Which side chains suit a minibinder against an archaeal tyrosine phosphatase domain protein

The surface this binder covers is made of two short helical stretches, the loops beside them and part of a nearby strand, with aromatic side chains sitting among polar and charged ones. It belongs to an archaeal protein containing a tyrosine-specific protein phosphatase domain, and the binder is a 67-residue minibinder. Nothing here is measured: the structures are computed, and each change in binding reflects how a prediction rates that variant's interface.

Target sequence: MIECFGIYIGDETDCFWNNRNGWSVVHACKHPCHCYAVGYKGNLHSNHPSYLIFRRESHLVLNLVDMDRLDNRFMHPIIMAFYSFMDEMEGQKILIHCNRGESRAPSLAILYLAKHASKIPNDSFKAAKQSFKKVYPLYNPGRGFSNYLQQYWNSL

Starting binder: SRFKSMSREEKKEMLKEFFRKFPGFFSFFAHPEFLALFDDLDNLDLDFFDEQFLKFMYRLYKKFFLQ

Here is the predicted structure of the unmutated complex.
């Protein structure tokens, strides 16, 4: 995992970190984290109360897949819950992870760092990405996240 | 890949070895039904896990046991 401006970004192997070291964790992946936190296989019904977001104490678990197209109706509530969690856990060790550490988790991190923490430019996704890649060179958003952040940057 | 050639028994043994070494892996956020599987690893039901999970566990097993 890599530290960027006081937060940590990682991959599926960093999901090992239990609360032994006082970490707060955002699990930015459906597999395995959302599935096994909520208790389902395959697809969850869209009317389930944890369909997008599940939280247990210092763990926020998000139903995120690195899809080629992202739907703002689902992404906007997820991002708002993520901001709220990050603001609540400010001052603690915070890990944001996904499976590869390349798209989902760092895409959430760039939003937080630009818009809530004011650590990188908020002018555009392009400007934020350029600055962020200097400290997190692994950033490689999938087509869905790249297009979504480009389109919705000013409203997130 | 090695995962494709693994027998059902080899996949089960992989999970048992992993969870014996790392017993707290999901303990703080996982659903109680999932956590109950770790109470009796000798009777672990492989059919509880889908293919996606078994592939994920194989990637972790390879990193921590085979490297």
């Amino acid at each position: 995992m890599i530290e960027c401006f006081g937060i940590y970004i990682g991959d599926e192997t960093d999901c090992f970190w239990n609360n032994r070291n006082g970490w707060s964790v955002v699990h930015a992946c459906k597999h395995p984290c959302h599935c096994y936190a909520v208790g389902y296989k395959g697809n969850l019904h869209s009317n389930h109360p944890s369909y997008l977001i599940f939280r247990r104490e210092s763990h926020l678990v998000l139903n995120l897949v690195d899809m080629d197209r992202l739907d703002n109706r689902f992404m906007h509530p997820i991002i708002m819950a993520f901001y709220s969690f990050m603001d609540e856990m400010e001052g603690q060790k915070i890990l944001i992870h996904c499976n590869r550490g390349e798209s989902r988790a760092p895409s959430l991190a760039i939003l937080y760092l630009a818009k809530h923490a004011s650590k990188i430019p908020n002018d555009s996704f392009k400007a934020a990405k350029q600055s962020f890649k200097k400290v997190y060179p692994l950033y490689n958003p999938g087509r869905g996240f790249s297009n979504y952040l480009q389109q919705y940057w000013n409203s997130l | 890949s090695r995962f494709k050639s693994m027998s059902r028994e080899e996949k089960k043994e992989m999970l048992k070895e992993f969870f014996r070494k790392f017993p707290g892996f999901f303990s703080f956020f996982a659903h109680p039904e999932f956590l109950a599987l770790f109470d009796d690893l000798d009777n672990l039901d492989l059919d509880f896990f889908d293919e996606q999970f078994l592939k994920f566990m194989y990637r972790l097993y390879k990193k921590f046991f085979l490297q």

Every substitution is in the binder. Each variant is built on and compared with the current lead, initially the starting design.

The first variant is F18Y/F25Y/F56Y/L60E. F18 and F25 rest on target F16, F56 on target E12 and P32, and L60 on target T13. It ranks far worse and cannot be placed reliably on the target. A glutamate near target E12 could be repelled, and the new hydroxyls may be costly to bury, but these effects cannot be separated.

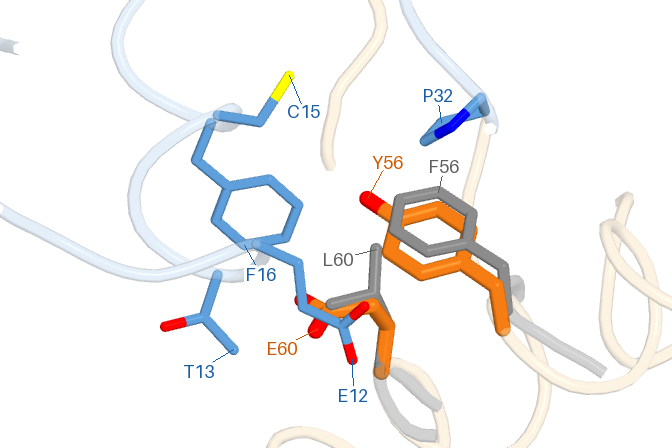
F56Y and L60E laid onto the starting pose, with old side chains in gray, new ones in orange and target E12, T13, F16 and P32 in blue. In every panel, a dashed line is a polar contact in that particular model; the text follows the consensus of the predictions, so the two can differ.

Next is F28M/L60N. F28, in the second helix, lies against target N19 and H59, while L60, in the fourth, touches target T13. The pair is predicted to strengthen binding and becomes the current lead. M28 fits against target N18, H27 and H59, and N60 hydrogen-bonds to target E12 and T13. A flexible methionine may settle among the histidines more easily than a ring, and an amide may suit the polar site, though either could account for the gain.

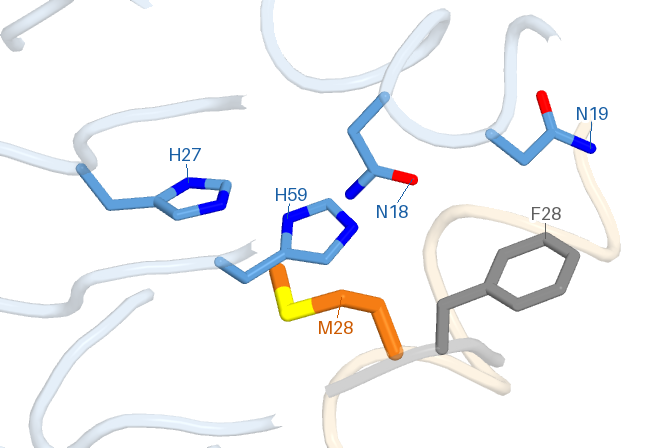
F28M beside target N18, N19, H27 and H59.

S27E/F29L changes a serine with no steady contact and a phenylalanine nestled against target C33, Y36 and A37. It comes out far behind in the prediction, with no dependable binding mode. Leucine may underfill that hydrophobic site, although the added charge could also matter.

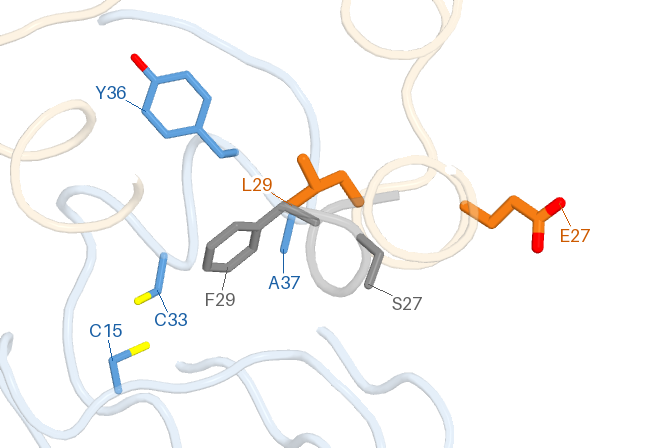
F29L and S27E with target C15, C33, Y36 and A37.

F25R/F29V/D50N/N60V alters the rings at 25 (on target C15 and F16) and 29, along with D50, whose backbone bonds to target Y36, and N60, the partner of target E12 and T13. Predicted binding is much weaker, and the placement is uncertain. Losing aromatic packing and the amide's hydrogen bonds together is a plausible cause.

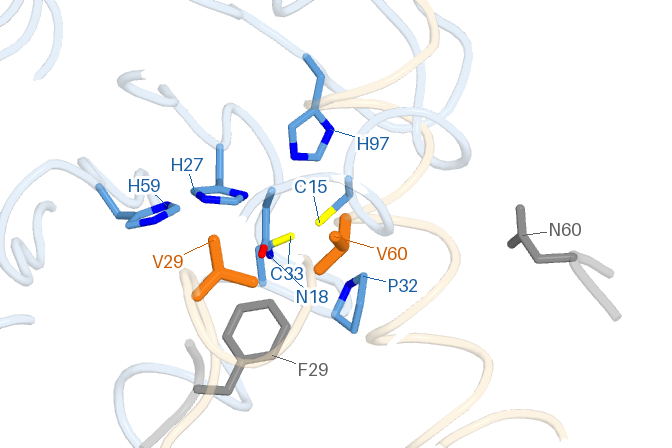
F29V and N60V laid onto the lead's pose, near target C15, H27, P32 and C33.

In A30I/F53Y/R59H/K63Y, the old contacts are A30's backbone bond to target R56, F53's packing with target P32 and Y36, R59's salt bridge to target E12, and K63's hydrogen bond to target T13. This set is expected to hurt badly and yields no trustworthy complex. Histidine is shorter than arginine and mostly neutral, so the salt bridge is one suspect among several.

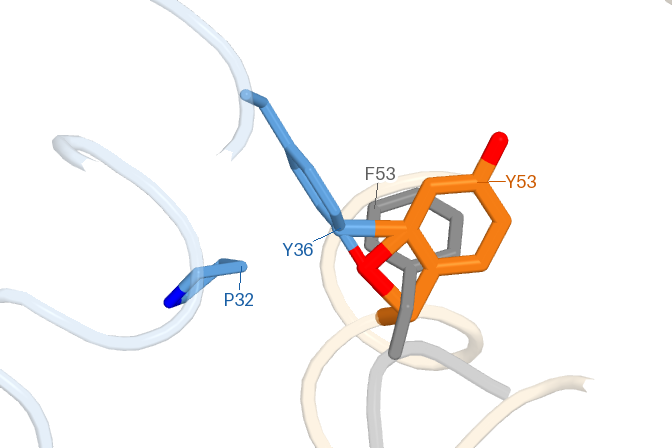
F53Y next to target P32 and Y36.

A30L/F48E/Q52R/F64Y revisits position 30. It also replaces F48, which touches target Y36 and bonds through its backbone to target K41, Q52, which hydrogen-bonds to target H31, and F64, which lies on target T13 and F16. The variant ranks far worse, without a settled position. Trading the F48 ring for a charge may be costly, but no substitution is isolated.

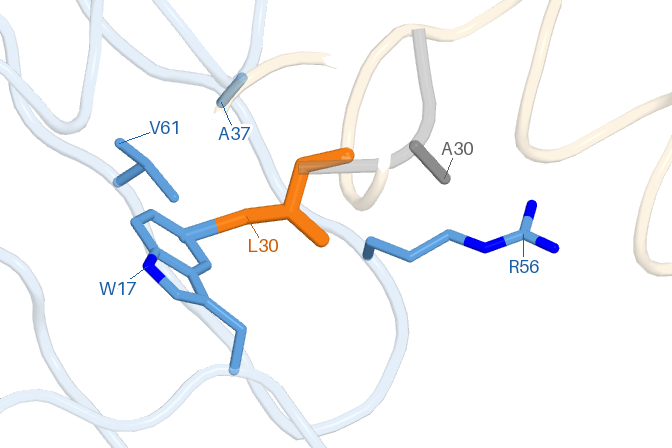
A30L with target W17, A37, R56 and V61.

F22E/F64M replaces a loop phenylalanine lying on target F16 and W17, together with F64. The prediction puts it well behind. E22 only grazes those rings, and M64 moves over to target W17. Stripping aromatic cover from both sides of target F16 in this pose may be the trouble, which says little about either substitution alone.

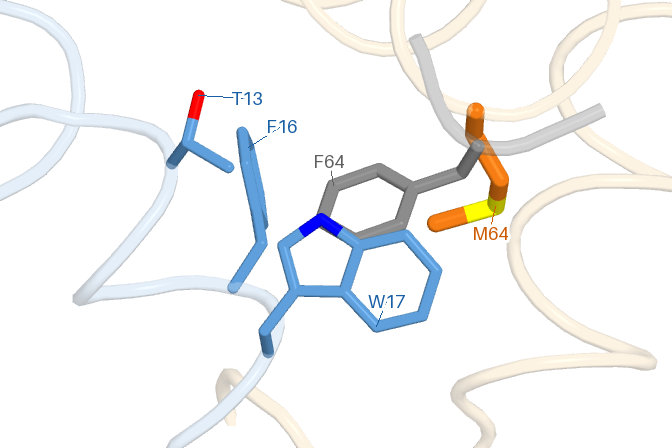
F64M near target T13, F16 and W17.

M28Y/N60M returns to the methionine against target N18, H27 and H59 and the asparagine bonded to target E12 and T13. It is predicted to bind more weakly. Y28 keeps target H59 but trades its other partners for target N19 and R20, while M60 makes contact without hydrogen bonds. An aromatic at 28 with a nonpolar residue at 60 resembles the starting design, and may fall short for the same reasons.

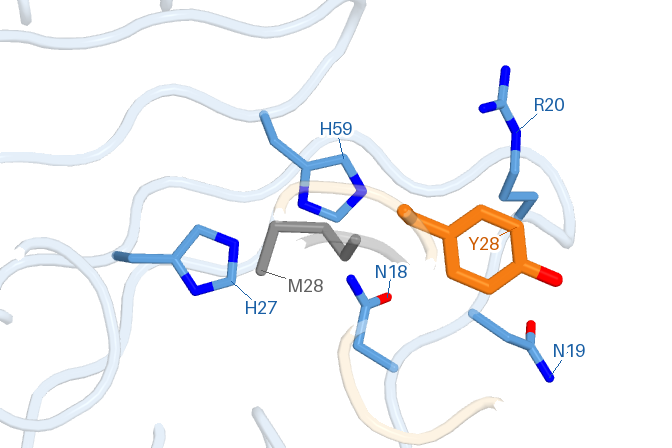
M28Y among target N18, N19, R20, H27 and H59.

F22V/F25D/F53V/R59H removes the rings that meet target C15, F16, W17, P32 and Y36, plus the arginine paired with target E12. It is expected to hurt greatly, and no reliable docking emerges. Small or charged replacements probably leave too much hydrophobic surface uncovered.

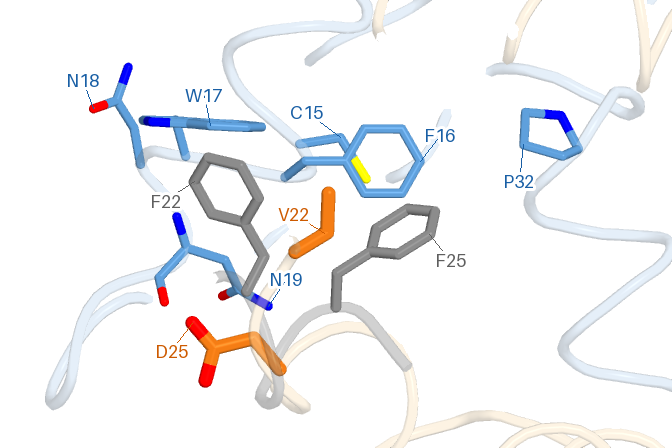
F25D and F22V with target C15, F16, W17 and N19.

F18M/D50S swaps a first-helix ring on target F16 and the loop aspartate whose backbone bonds to target Y36. It ranks far worse, with its position on the target unresolved. The contacts do not readily explain so large a drop, since methionine is still hydrophobic and serine offers the same backbone.

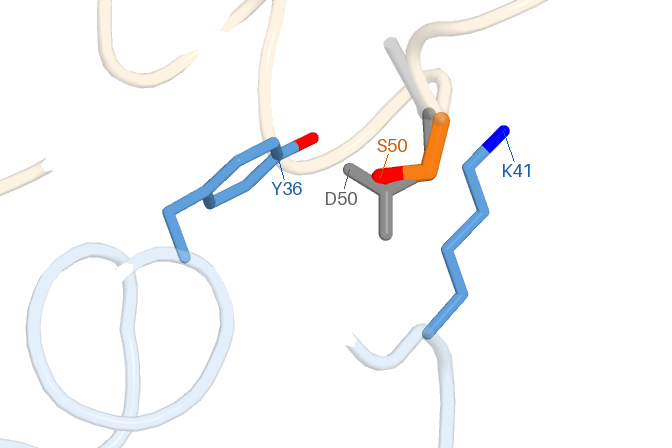
D50S laid onto the lead's pose, beside target Y36 and K41.

F18L/F29Y changes that same ring on target F16 and the one against target C33, Y36 and A37. This pair is predicted to weaken binding. L18 makes no lasting contact, and binder F64 also loses target F16. Y29 leaves target Y36 but adds target H27, H59 and V61 and a backbone bond to target R56. The thinner cover on target F16 may outweigh those additions.

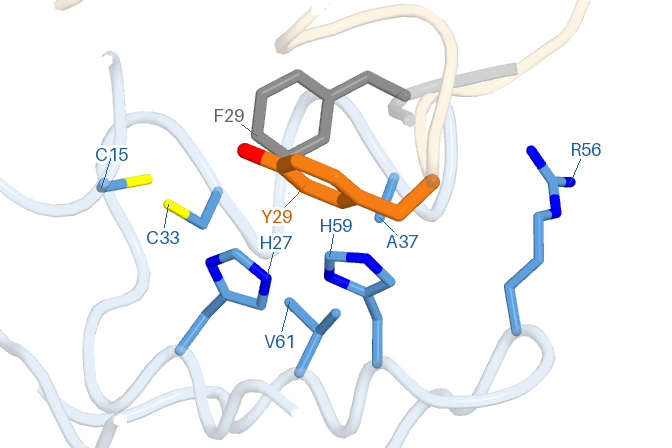
F29Y with target H27, C33, A37, R56, H59 and V61.

F25Y/D47E concerns the ring on target C15 and F16 and an aspartate whose backbone bonds to target K41. It ranks about the same, so the lead stays. Both residues keep their contacts, and Y25 adds a backbone hydrogen bond with target N19. Preserving the ring and the charge apparently preserves the fit, which also makes F25Y an unlikely sole cause of the first variant's drop.

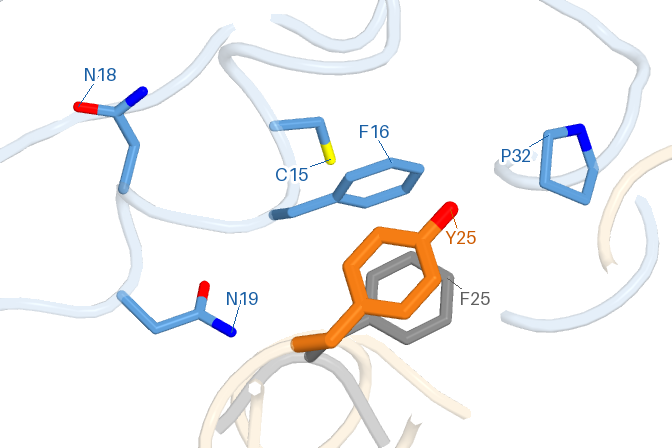
F25Y beside target C15, F16 and N19.

F22E/A30L/E33K/D39E replaces the ring on target F16 and W17, the alanine bonded to target R56, and two third-helix acids with no steady contact. It comes out ahead in the prediction and becomes the current lead. The binder shifts: L30 lies on target Y36, K33 hydrogen-bonds to the backbone of target G39, and neither E22 nor E39 holds a contact. Binder F25 and M28 now meet target W17, while binder F18 leaves target F16. The added grip around target Y36 and G39 may make the ring at 22 dispensable. F22E and A30L each appeared in a variant that ranked far worse, so their effects seem to depend on the accompanying substitutions.

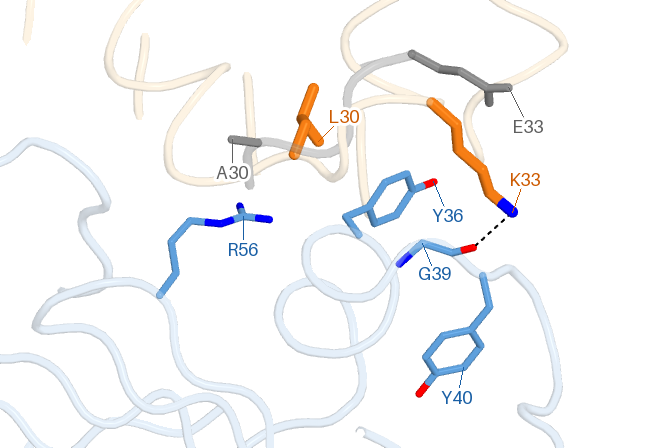
A30L and E33K with target Y36, G39, Y40 and R56.

F34P/F64W changes a third-helix ring set against target Y36, G39 and Y40, and F64, now touching target N18. Binding is predicted to be far weaker, with no credible placement. Proline removes the ring and can distort a helix, making it the likelier cause, though tryptophan's bulk may contribute.

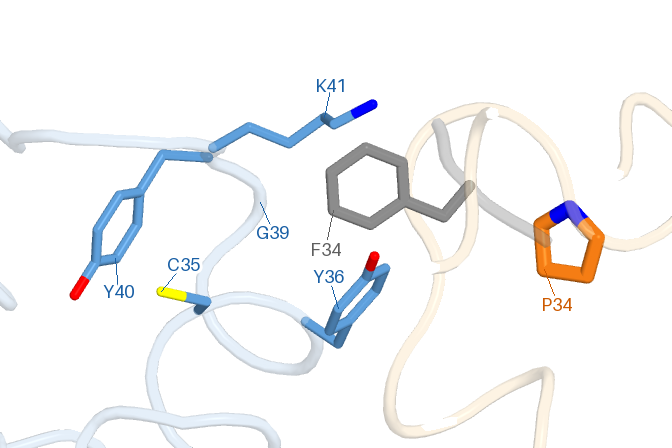
F34P laid onto the lead's pose, near target Y36, G39 and Y40.

F25L/F48I puts aliphatic side chains in place of the ring on target W17 and the ring on target K41, where F48 also makes a backbone bond. It falls far behind in the prediction. Neither new residue keeps a steady contact, the binder moves, and M28 loses target W17 and R56. Hydrophobicity alone seems insufficient at one or both sites, where a broad, flat ring may be needed.

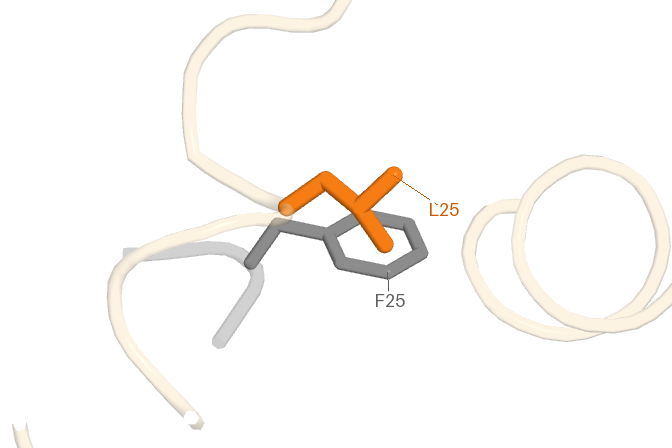
F25L, with the earlier binder laid onto the variant's pose.

F49D/F56L replaces F49, which only brushes target Y36, and F56, which covers target C15 and P32. The result ranks much worse and has no convincing bound arrangement. Leucine may cover that patch poorly, or F49 may support the binder's own fold in a way aspartate cannot.

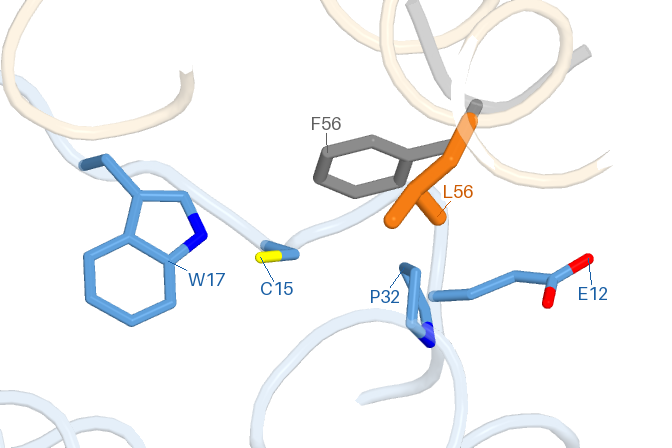
F56L laid onto the lead's pose, with target E12, C15, W17 and P32.

E22F/M28D/K33R/Q52R changes the unengaged E22, the M28 that touches target W17, R56, E57 and H59, the K33 bonded to target G39, and Q52, which skims target H31, P32 and N99. It is predicted to bind far more weakly. The pose shifts, F22 regains target F16 and W17, R33 keeps the G39 bond, and R52 bonds to target H31. D28, however, is left with only glancing contacts, and binder F25 and F29 lose target W17. A short, charged aspartate probably cannot fill the methionine's place, though it is not tested alone.

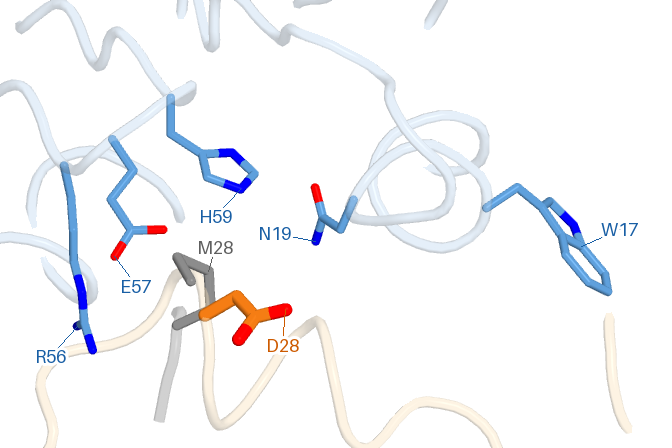
M28D with target W17, N19, R56, E57 and H59.

The best design overall carries F22E/F28M/A30L/E33K/D39E/L60N. It ranks far better than the start, and its interface is predicted with confidence.

Final binder: SRFKSMSREEKKEMLKEFFRKEPGFFSMFLHPKFLALFEDLDNLDLDFFDEQFLKFMYRNYKKFFLQ

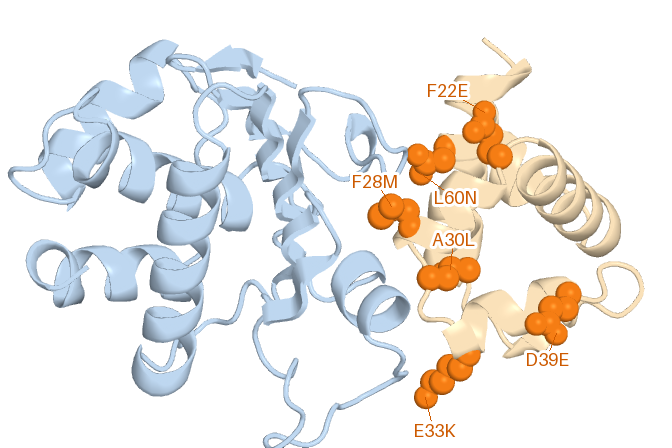
The final complex, with the target in pale blue, the binder in pale orange and the side chains that differ from the start as orange spheres.

On this target, the predictions favor hydrophobic cover of W17, P32 and Y36. On the binder, that means aromatic rings at 25, 29, 34, 53 and 56, another at 48 against target K41, and a flexible methionine at 28 reaching target W17, R56 and H59. Leucine at 30 fits on target Y36 in the final pose.

Around that core, the favored design has binder R59 paired with target E12, K33 bonded to the backbone of target G39, K63 bonded to the backbone of target T13 and C15, and the backbone of binder H31 bonded to that of target Y36. Asparagine at 60 is favored alongside M28, although it has no steady contact in the final pose.

The predictions argue against shrinking or charging the core rings, placing aspartate or a bulky aromatic at 28, putting proline in the third helix, and giving up the arginine at 59. All of these were tried in combinations, so the advice is firmer for the overall pattern than for any single position.